# Nanobody substitutions at the surface of a Greek key crystallin domain

A loop aspartate, sitting right beside an exposed phenylalanine, is the landmark of this site on the beta/gamma crystallin 'Greek key' domain-containing protein from Solitalea koreensis.

Target sequence, possibly one domain of the protein: MIDNHLPGKYITVYDKCNYSGKQFNLKPGVYGQSQFNSTMYKKVSSIKIPPGFIVKVFTGDDFNGTTAIYTKSVACLDSVFNNNIGSVIIEQVGSRPVGSH

Starting nanobody (VHH): QVQLQESGGGLVQPGGSLRLSCTASESIETLYRIGWYRQISGKERELVARILIRNGKLDYSDSVKGRFTITRDNTKNTVYLQMNSLKRGDTAVYYCNARYIIRLDVYDIWGQGTQVTVSS

A model of the two together, with the target as the first chain:
């Protein structure tokens, strides 16, 4: 695959509320501690979620701890998850199901 | 649901070796991680060694580094724990554990455990 621009193919996490500050794009997949971007680990405050994406977040590493599912953009994460997301699973409807890797 | 079957436990003298095996009912390559935990009598279950499948990263507890080696054989859906230079403090029930993800669901599966006893 040589396409480095994939509109509608990822979600975006931000380190400040209201989709501001540092940002990082995440494609559908399974993001444990070793796969999660180190600058965004436990630093996410908002998430832009295009239609068709399902984002499951965890406060602990490697899918431990408290969890929530988002299907729409989150302008500011609540106190449980703000600056506290340690792992994430991202699925896109109509794509191959994400699995362990 | 993935099932795990352990084998290879037993009685061994200090300084001896044992090799534990854990066979998964499905391909190892589909797992998020697989490895070994142990429960020393009177203590909480603790990590011994595990493999993160996607990138092959190995995690060992400090108490076993240099003595224990985890390996895998994908063709047999099996992971091994080679335990060398065994000490009396390694006496425990050893459990195989696998974690895998289907869609958004996280599954955490344990074997039944195998006893390792290090005694003269």
């Amino acid at each position: 695959m040589i396409d480095n621009h994939l509109p509608g193919k990822y979600i975006t996490v931000y380190d400040k509320c209201n989709y501001s500050g540092k940002q990082f794009n995440l494609k559908p997949g399974v993001y444990g501690q070793s796969q999660f971007n180190s600058t965004m680990y436990k630093k996410v405050s908002s998430i832009k979620i295009p239609p068709g994406f399902i984002v499951k977040v965890f406060t602990g590493d490697d899918f431990n701890g408290t969890t929530a599912i988002y299907t729409k953009s989150v302008a500011c994460l609540d106190s449980v998850f703000n600056n506290n997301i340690g792992s994430v699973i991202i699925e896109q409807v109509g794509s191959r199901p994400v699995g362990s890797h | 649901q993935v099932q795990l079957q352990e084998s290879g436990g037993g009685l061994v003298q200090p300084g001896g070796s044992l090799r534990l095996s854990c066979t998964a009912s499905e391909s190892i390559e589909t797992l998020y991680r697989i490895g070994w935990y142990r429960q020393i009598s009177g203590k909480e279950r603790e990590l011994v060694a595990r493999i993160l499948i996607r990138n092959g990263k190995l995690d060992y507890s400090d108490s076993v580094k240099g003595r224990f080696t985890i390996t895998r054989d994908n063709t047999k859906n099996t992971v091994y724990l080679q335990m060398n230079s065994l000490k009396r403090g390694d006496t425990a029930v050893y459990y195989c554990n696998a974690r895998y993800i289907i869609r958004l669901d996280v599954y955490d599966i344990w074997g039944q455990g195998t006893q390792v006893t290090v005694s003269s």

All structures and effects on binding here are computed rather than measured, reflecting how a structure prediction model rates the interface. Numbering is sequential along each chain, with no antibody scheme.

At the start, the binder's Tyr32, Arg33 and Arg99 surround that aspartate, target Asp62. The binder's Ile101, Leu104 and Val106 cover a hydrophobic patch formed by target Val30, Ile54, Phe58, Phe63 and Ile89. Each variant is made from, and compared with, the working design, meaning the best so far.

## R50H and R103E

With R50H in CDR2 and R103E in CDR3, predicted affinity is lower. Binder Arg103 has a salt bridge to target Glu91, a contact with Pro97 and a backbone hydrogen bond to Val98, whereas Glu103 only grazes the surface. Binder His50 loses a faint contact with target Asp62. Charge repulsion is plausible, but either substitution could be responsible.

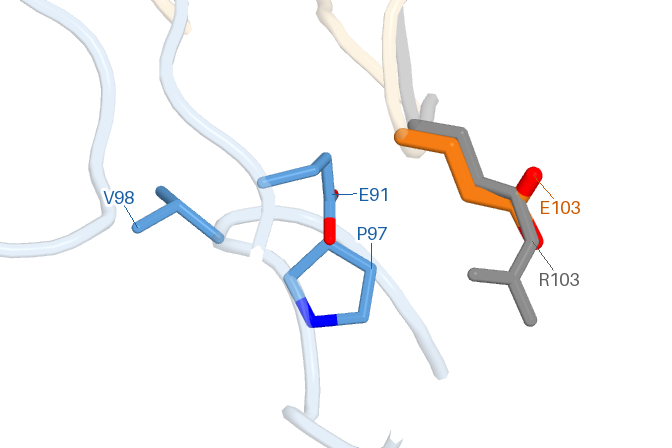
R103E near target Glu91, Pro97 and Val98, with the old side chain gray, the new one orange and the target's residues blue. Here and below, any dashes link polar atoms that lie close in one sampled model; the text counts only contacts that most of the models share.

## Y32R

Y32R in CDR1 makes the modelled interaction much weaker. Binder Tyr32 lies against target Val30, Asp62, Phe63 and Ser100, and hydrogen-bonds to Gln35 and Asp62. Arginine still reaches Gln35 and Phe63 and forms a salt bridge with Asp62, but loses Val30 and Ser100. Complementary charge apparently cannot replace the ring's fit.

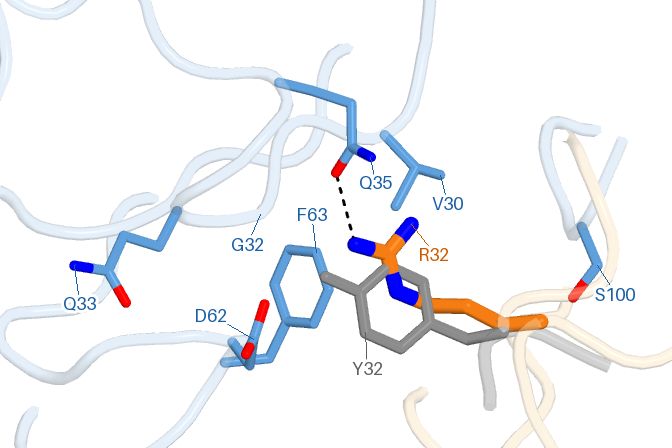
Y32R among target Val30, Gln35, Asp62, Phe63 and Ser100.

## I101L and V106D

The CDR3 pair I101L and V106D is predicted to be severely damaging. Beforehand, binder Ile101 touches target Val30, Phe63 and Ile89, while binder Val106 rests on Phe58 and Phe63. The variant cannot be placed reliably, so its contacts are unknown. Burying a carboxylate against aromatic rings is a likely cost, though leucine's shape may also matter.

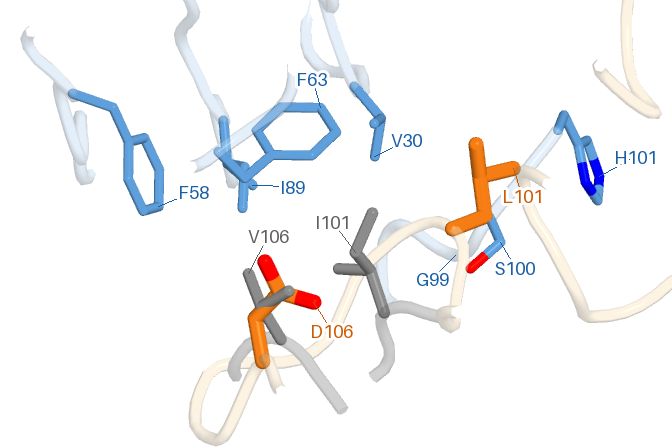
I101L and V106D, overlaid on the earlier design's pose, near target Val30, Phe58, Phe63 and Ile89.

## R99K and I101V

Predicted affinity increases with R99K and I101V, and both CDR3 substitutions enter the working design. Like arginine, binder Lys99 hydrogen-bonds to target Asn64 and the Asp62 backbone. Binder Val101 keeps isoleucine's contacts with target Val30, Phe63, Ile89 and Ser100. Since the partners are unchanged, these contacts do not explain the gain.

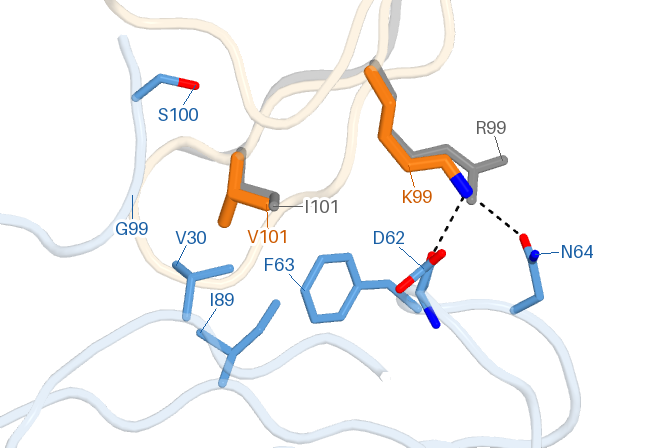
R99K and I101V with target Val30, Asp62, Phe63, Asn64 and Ile89.

## Y100W

Y100W in CDR3 is inferior by the score. Binder Tyr100 only brushes target Ser100, and tryptophan finds no lasting partner. Although binder Arg103 regains its salt bridge to target Glu91, binder Tyr32 loses packing against target Gly32 and Asp62, and binder Arg54 against Gln35. The larger ring may act indirectly, by shifting neighbouring loops.

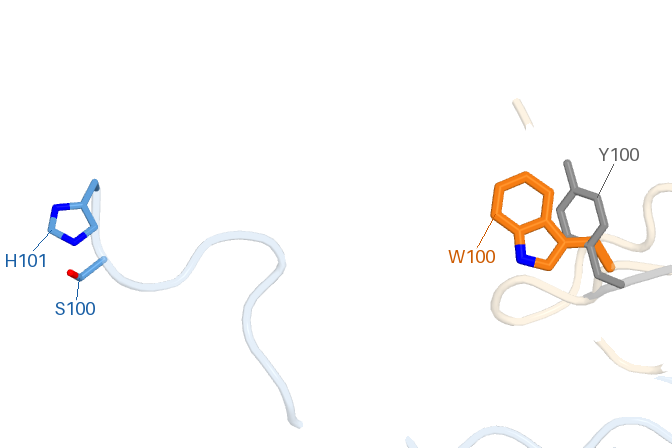
Y100W beside target Ser100 and His101.

## E26W

E26W in CDR1 leaves predicted affinity about the same and is not carried forward. Binder Glu26 skims target His101, while tryptophan makes no consistent contact. A backbone hydrogen bond between binder Val101 and target Ser100 also disappears. Position 26 seems too peripheral for added bulk to help.

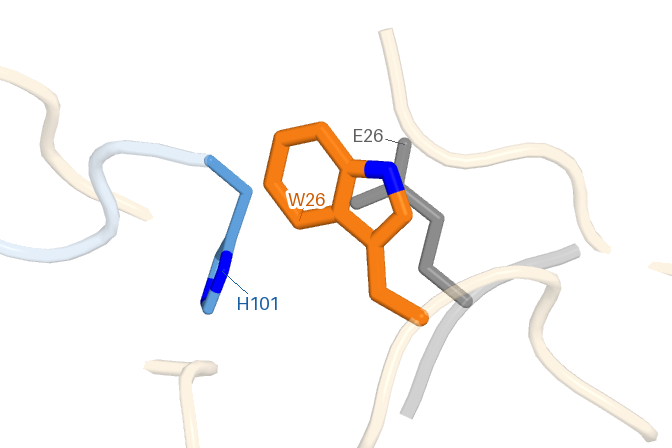
E26W near target His101.

## T30H and K99N

Combining T30H in CDR1 with K99N in CDR3 lowers predicted affinity. Binder Thr30 sits against target Ser100 and His101, with a backbone hydrogen bond to Ser100, but histidine hardly engages them. Binder Asn99, shorter than lysine and uncharged, loses the hydrogen bonds to target Asp62 and Asn64. Binder Tyr32 also leaves target Val30, and any of these losses could contribute.

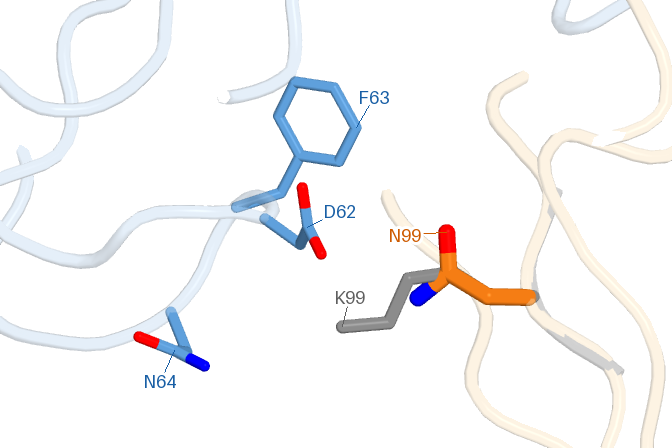
K99N facing target Asp62, Phe63 and Asn64.

## Y100D

The modelled interaction gets weaker with Y100D. Aspartate loses tyrosine's faint contact with target Ser100, binder Arg54 comes off target Gln35, and binder Val101 loses a backbone hydrogen bond to Ser100. As with tryptophan, the effect may travel through loop shape.

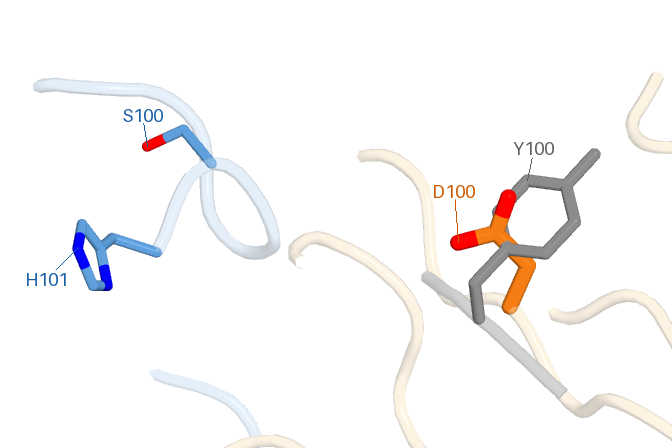
Y100D beside target Ser100 and His101.

## L31T and K99H

Predicted affinity decreases sharply with L31T in CDR1 and K99H in CDR3. Neither new residue holds a target contact. Binder Leu31 has only a glancing one with target Ser100 to lose, so Lys99's bonds to target Asp62 and Asn64 are the likelier, though unproven, cause. Binder Val101 also loses target Phe63, and binder Arg54 trades target Val30 and Gln35 for Tyr31.

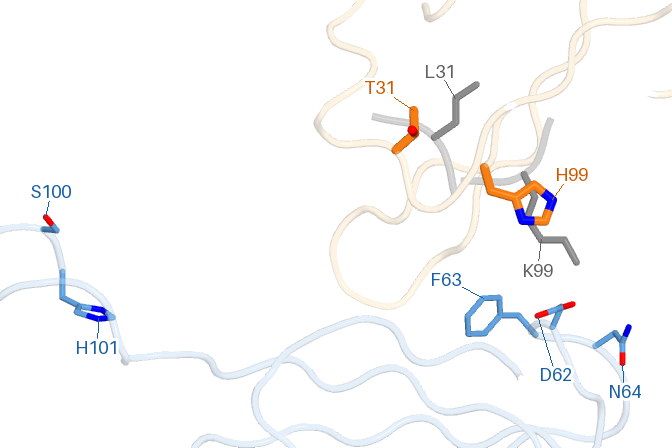
K99H and L31T with target Asp62, Phe63, Asn64 and Ser100.

## N55S and Y100L

N55S in CDR2 with Y100L in CDR3 is predicted to be tolerated, with no gain, so the working design stays. Marginal contacts with target Ser34, Gln35 and Ser100 vanish, and binder Arg54 and Val101 lose some interactions. New salt bridges, from binder Arg50 to target Asp62 and binder Arg103 to target Glu91, may compensate. In this pairing at least, position 100 need not be aromatic.

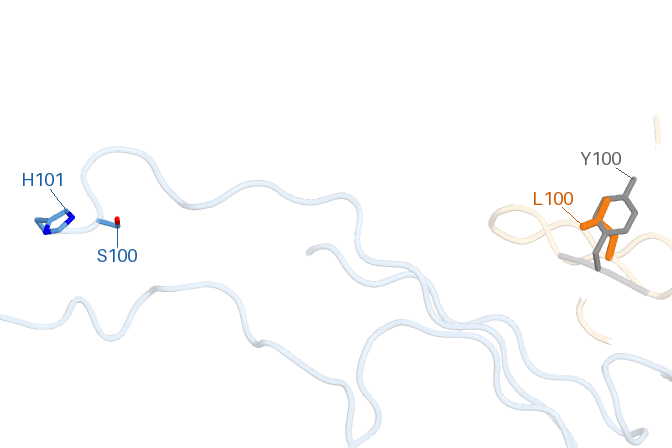
Y100L beside target Ser100 and His101.

## L31I and Y32A

The CDR1 pair L31I and Y32A is far inferior by the score. No dependable binding arrangement emerges, so new contacts cannot be read. Alanine removes the ring that fits against target Val30, Gly32, Asp62 and Phe63, whereas binder Leu31 is peripheral. Together with Y32R, this points toward the lost tyrosine, although L31I is not tested alone.

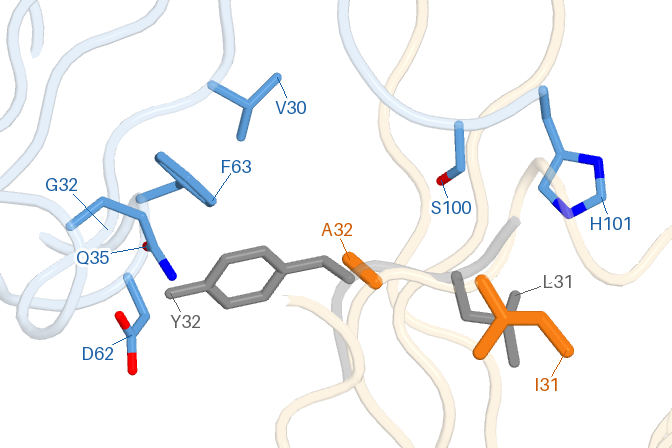
Y32A and L31I, overlaid on the earlier design's pose, near target Val30, Gln35, Asp62, Phe63 and Ser100.

## V106I

V106I in CDR3 gives lower predicted affinity. Isoleucine meets target Phe58 and Phe63 just as valine does, while binder Arg54 loses its contact with target Gln35. The local contacts offer no explanation, but an extra methylene in a snug spot might nudge the whole binder.

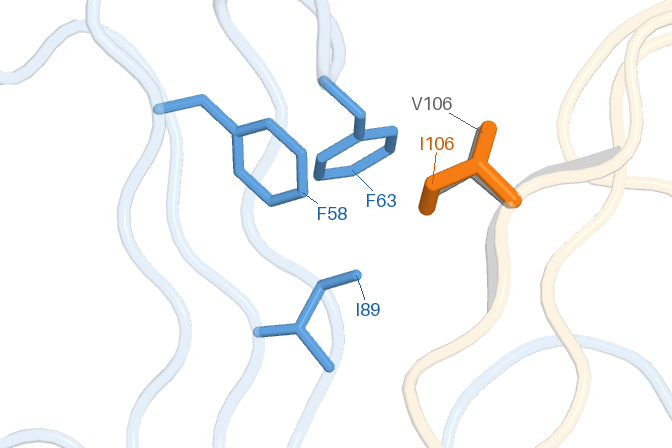
V106I near target Phe58, Phe63 and Ile89.

## N55T and V101I

Predicted affinity is essentially unchanged by N55T and V101I, and neither is kept. Binder Ile101 covers the same target Val30, Phe63 and Ile89 but lacks the hydrogen bonds to Ser100. Binder Thr55 has no stable partner, and binder Tyr32 and Arg54 shed some contacts. Restoring isoleucine with so little effect hints that R99K drives the earlier gain, though N55T clouds the comparison.

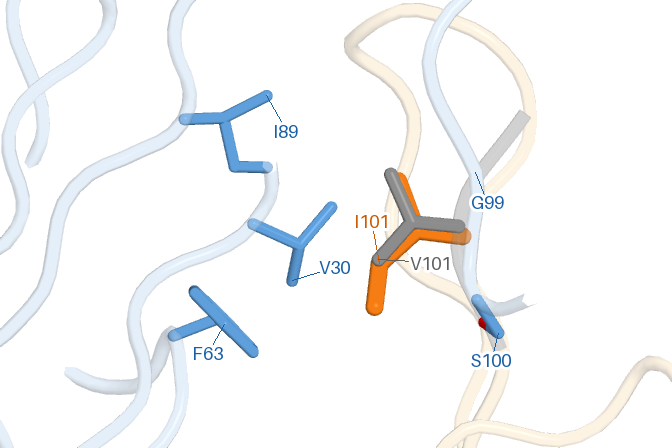
V101I with target Val30, Phe63, Ile89 and Ser100.

## R33Y and R103G

With R33Y in CDR1 and R103G in CDR3, the modelled interaction gets stronger, and both join the working design. Binder Tyr33 only grazes target Asp62, but binder Arg50 takes over Arg33's salt bridge to it. Binder Arg103 by now rests only on target Pro97, so little is lost with glycine, which lightly touches target Ile89 and Glu91. Less crowding of positive charge or a freer CDR3 backbone could explain the gain.

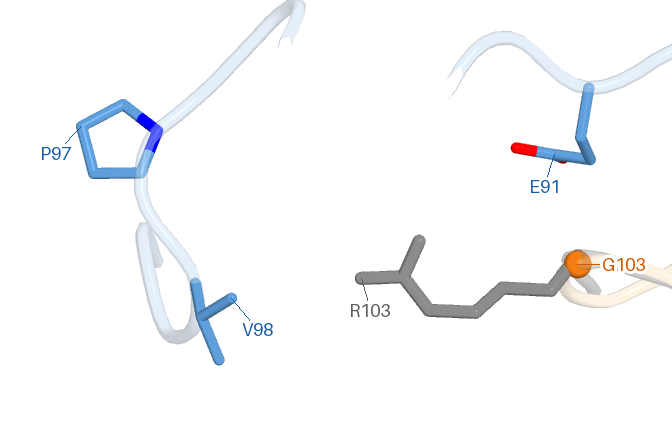
R103G near target Glu91, Pro97 and Val98.

## Y33M and N55L

Y33M with N55L comes out level by the score and is not adopted. Binder Met33 loses the slight contact with target Asp62, while binder Leu55 settles against target Ser34 and Gln35 more fully than asparagine does. The effects may be small, or they may cancel.

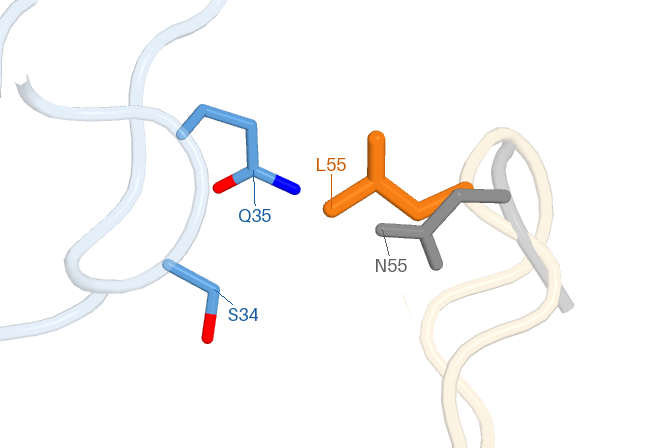
N55L beside target Ser34 and Gln35.

## R50Y and G103E

R50Y together with G103E makes predicted affinity much lower. Binder Tyr50 cannot keep the salt bridge to target Asp62, and there is no longer an arginine at binder position 33 to supply one. Binder Glu103 brings negative charge near target Glu91 without adding a firm contact. Both changes look electrostatically unfavorable, and their shares cannot be separated.

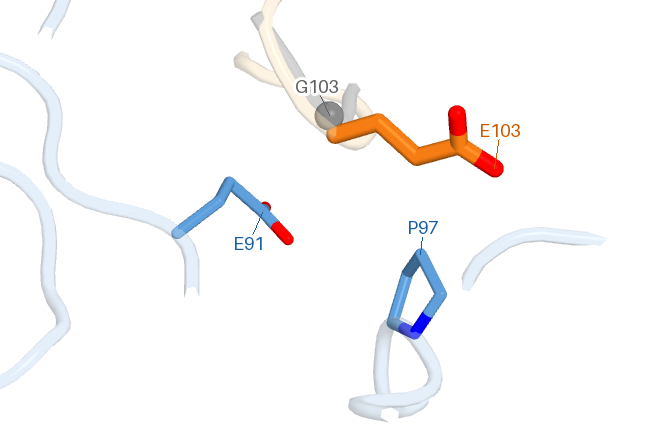
G103E near target Glu91 and Pro97.

## L52Y

L52Y in CDR2 is predicted to be advantageous and is carried forward. Binder Leu52 scarcely reaches target Ser34 and Gln35, whereas tyrosine lies against Ser34 and Asp62 and hydrogen-bonds to Asp62. Binder Tyr33 now also closes onto that aspartate. The longer aromatic side chain probably fills a gap while offering the carboxylate a hydroxyl.

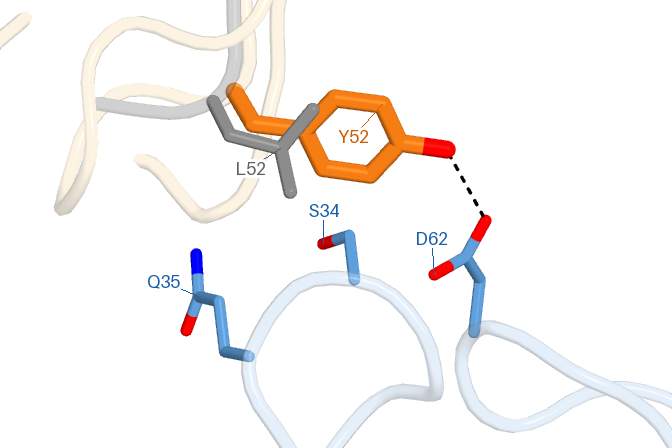
L52Y with target Ser34, Gln35 and Asp62.

## N55H

The modelled interaction holds steady with N55H, so asparagine stays. In the working design, binder Asn55 now hydrogen-bonds to the backbone of target Ser34. Histidine exchanges that bond for packing against Ser34 and Gln35, while binder Arg54 loses Gln35. It looks like an even trade.

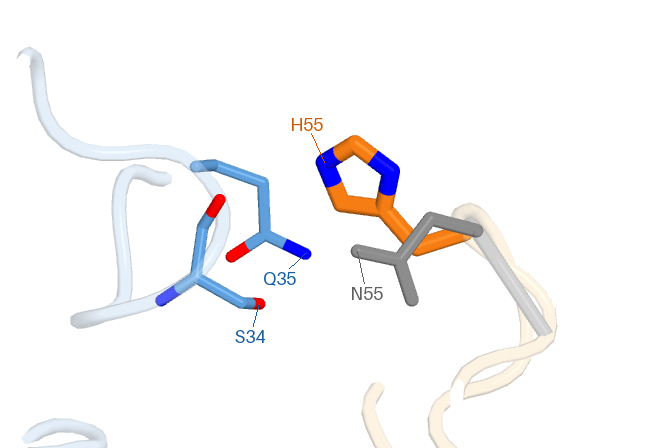
N55H beside target Ser34 and Gln35.

## L104F

L104F in CDR3 decreases predicted affinity and is not kept. Phenylalanine retains leucine's contacts with target Ile54, Lys56 and Ile89, including the backbone hydrogen bond to Lys56, and adds Glu91. The contacts alone do not explain the drop, though a rigid ring may fit less well beside that carboxylate.

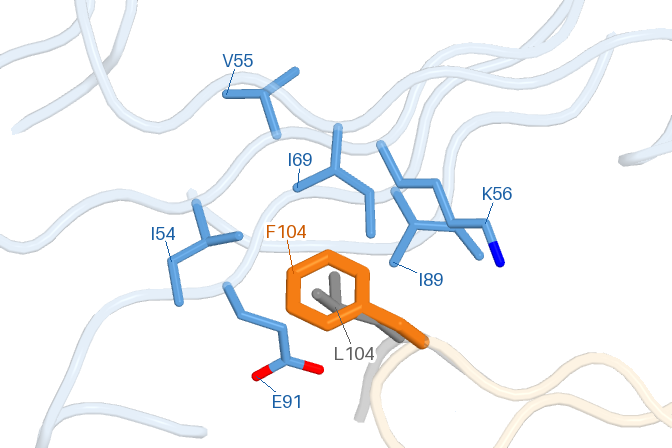
L104F among target Ile54, Lys56, Ile69, Ile89 and Glu91.

## The resulting design

The best design overall carries R33Y, L52Y, R99K, I101V and R103G. It is far superior to the start by the score, and its interface is predicted with confidence.

Final sequence: QVQLQESGGGLVQPGGSLRLSCTASESIETLYYIGWYRQISGKERELVARIYIRNGKLDYSDSVKGRFTITRDNTKNTVYLQMNSLKRGDTAVYYCNAKYVIGLDVYDIWGQGTQVTVSS

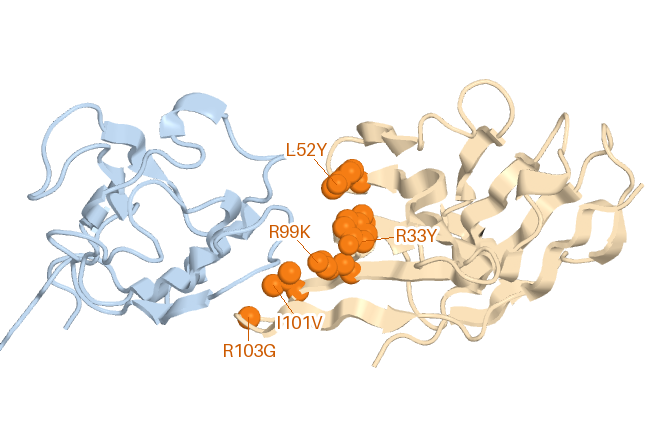
The whole final complex, with the target pale blue, the binder pale orange and side chains that differ from the start as orange spheres.

## What this target wants from a binder

Around target Asp62, the predictions favor tyrosines supported by positive charge. Binder Tyr32 and Tyr52 each combine ring packing with a hydrogen bond, and single substitutions support both choices. Binder Lys99 reaches the target's Asp62 backbone and Asn64, and variants with asparagine or histidine there fare worse. Keeping binder Arg50 and avoiding glutamate at 103 is also favored, although those positions are only changed alongside others.

On the target's hydrophobic patch, the predictions favor modest aliphatic side chains: valine or isoleucine at binder position 101, leucine at 104 and valine at 106. Extra bulk at 104 or 106 lowers predicted affinity, and charge at 106 is probably best avoided.

Binder positions 26 and 55 appear permissive but show no gain. Position 100 calls for more care: it hardly meets the target, yet both tryptophan and aspartate there are predicted to weaken binding.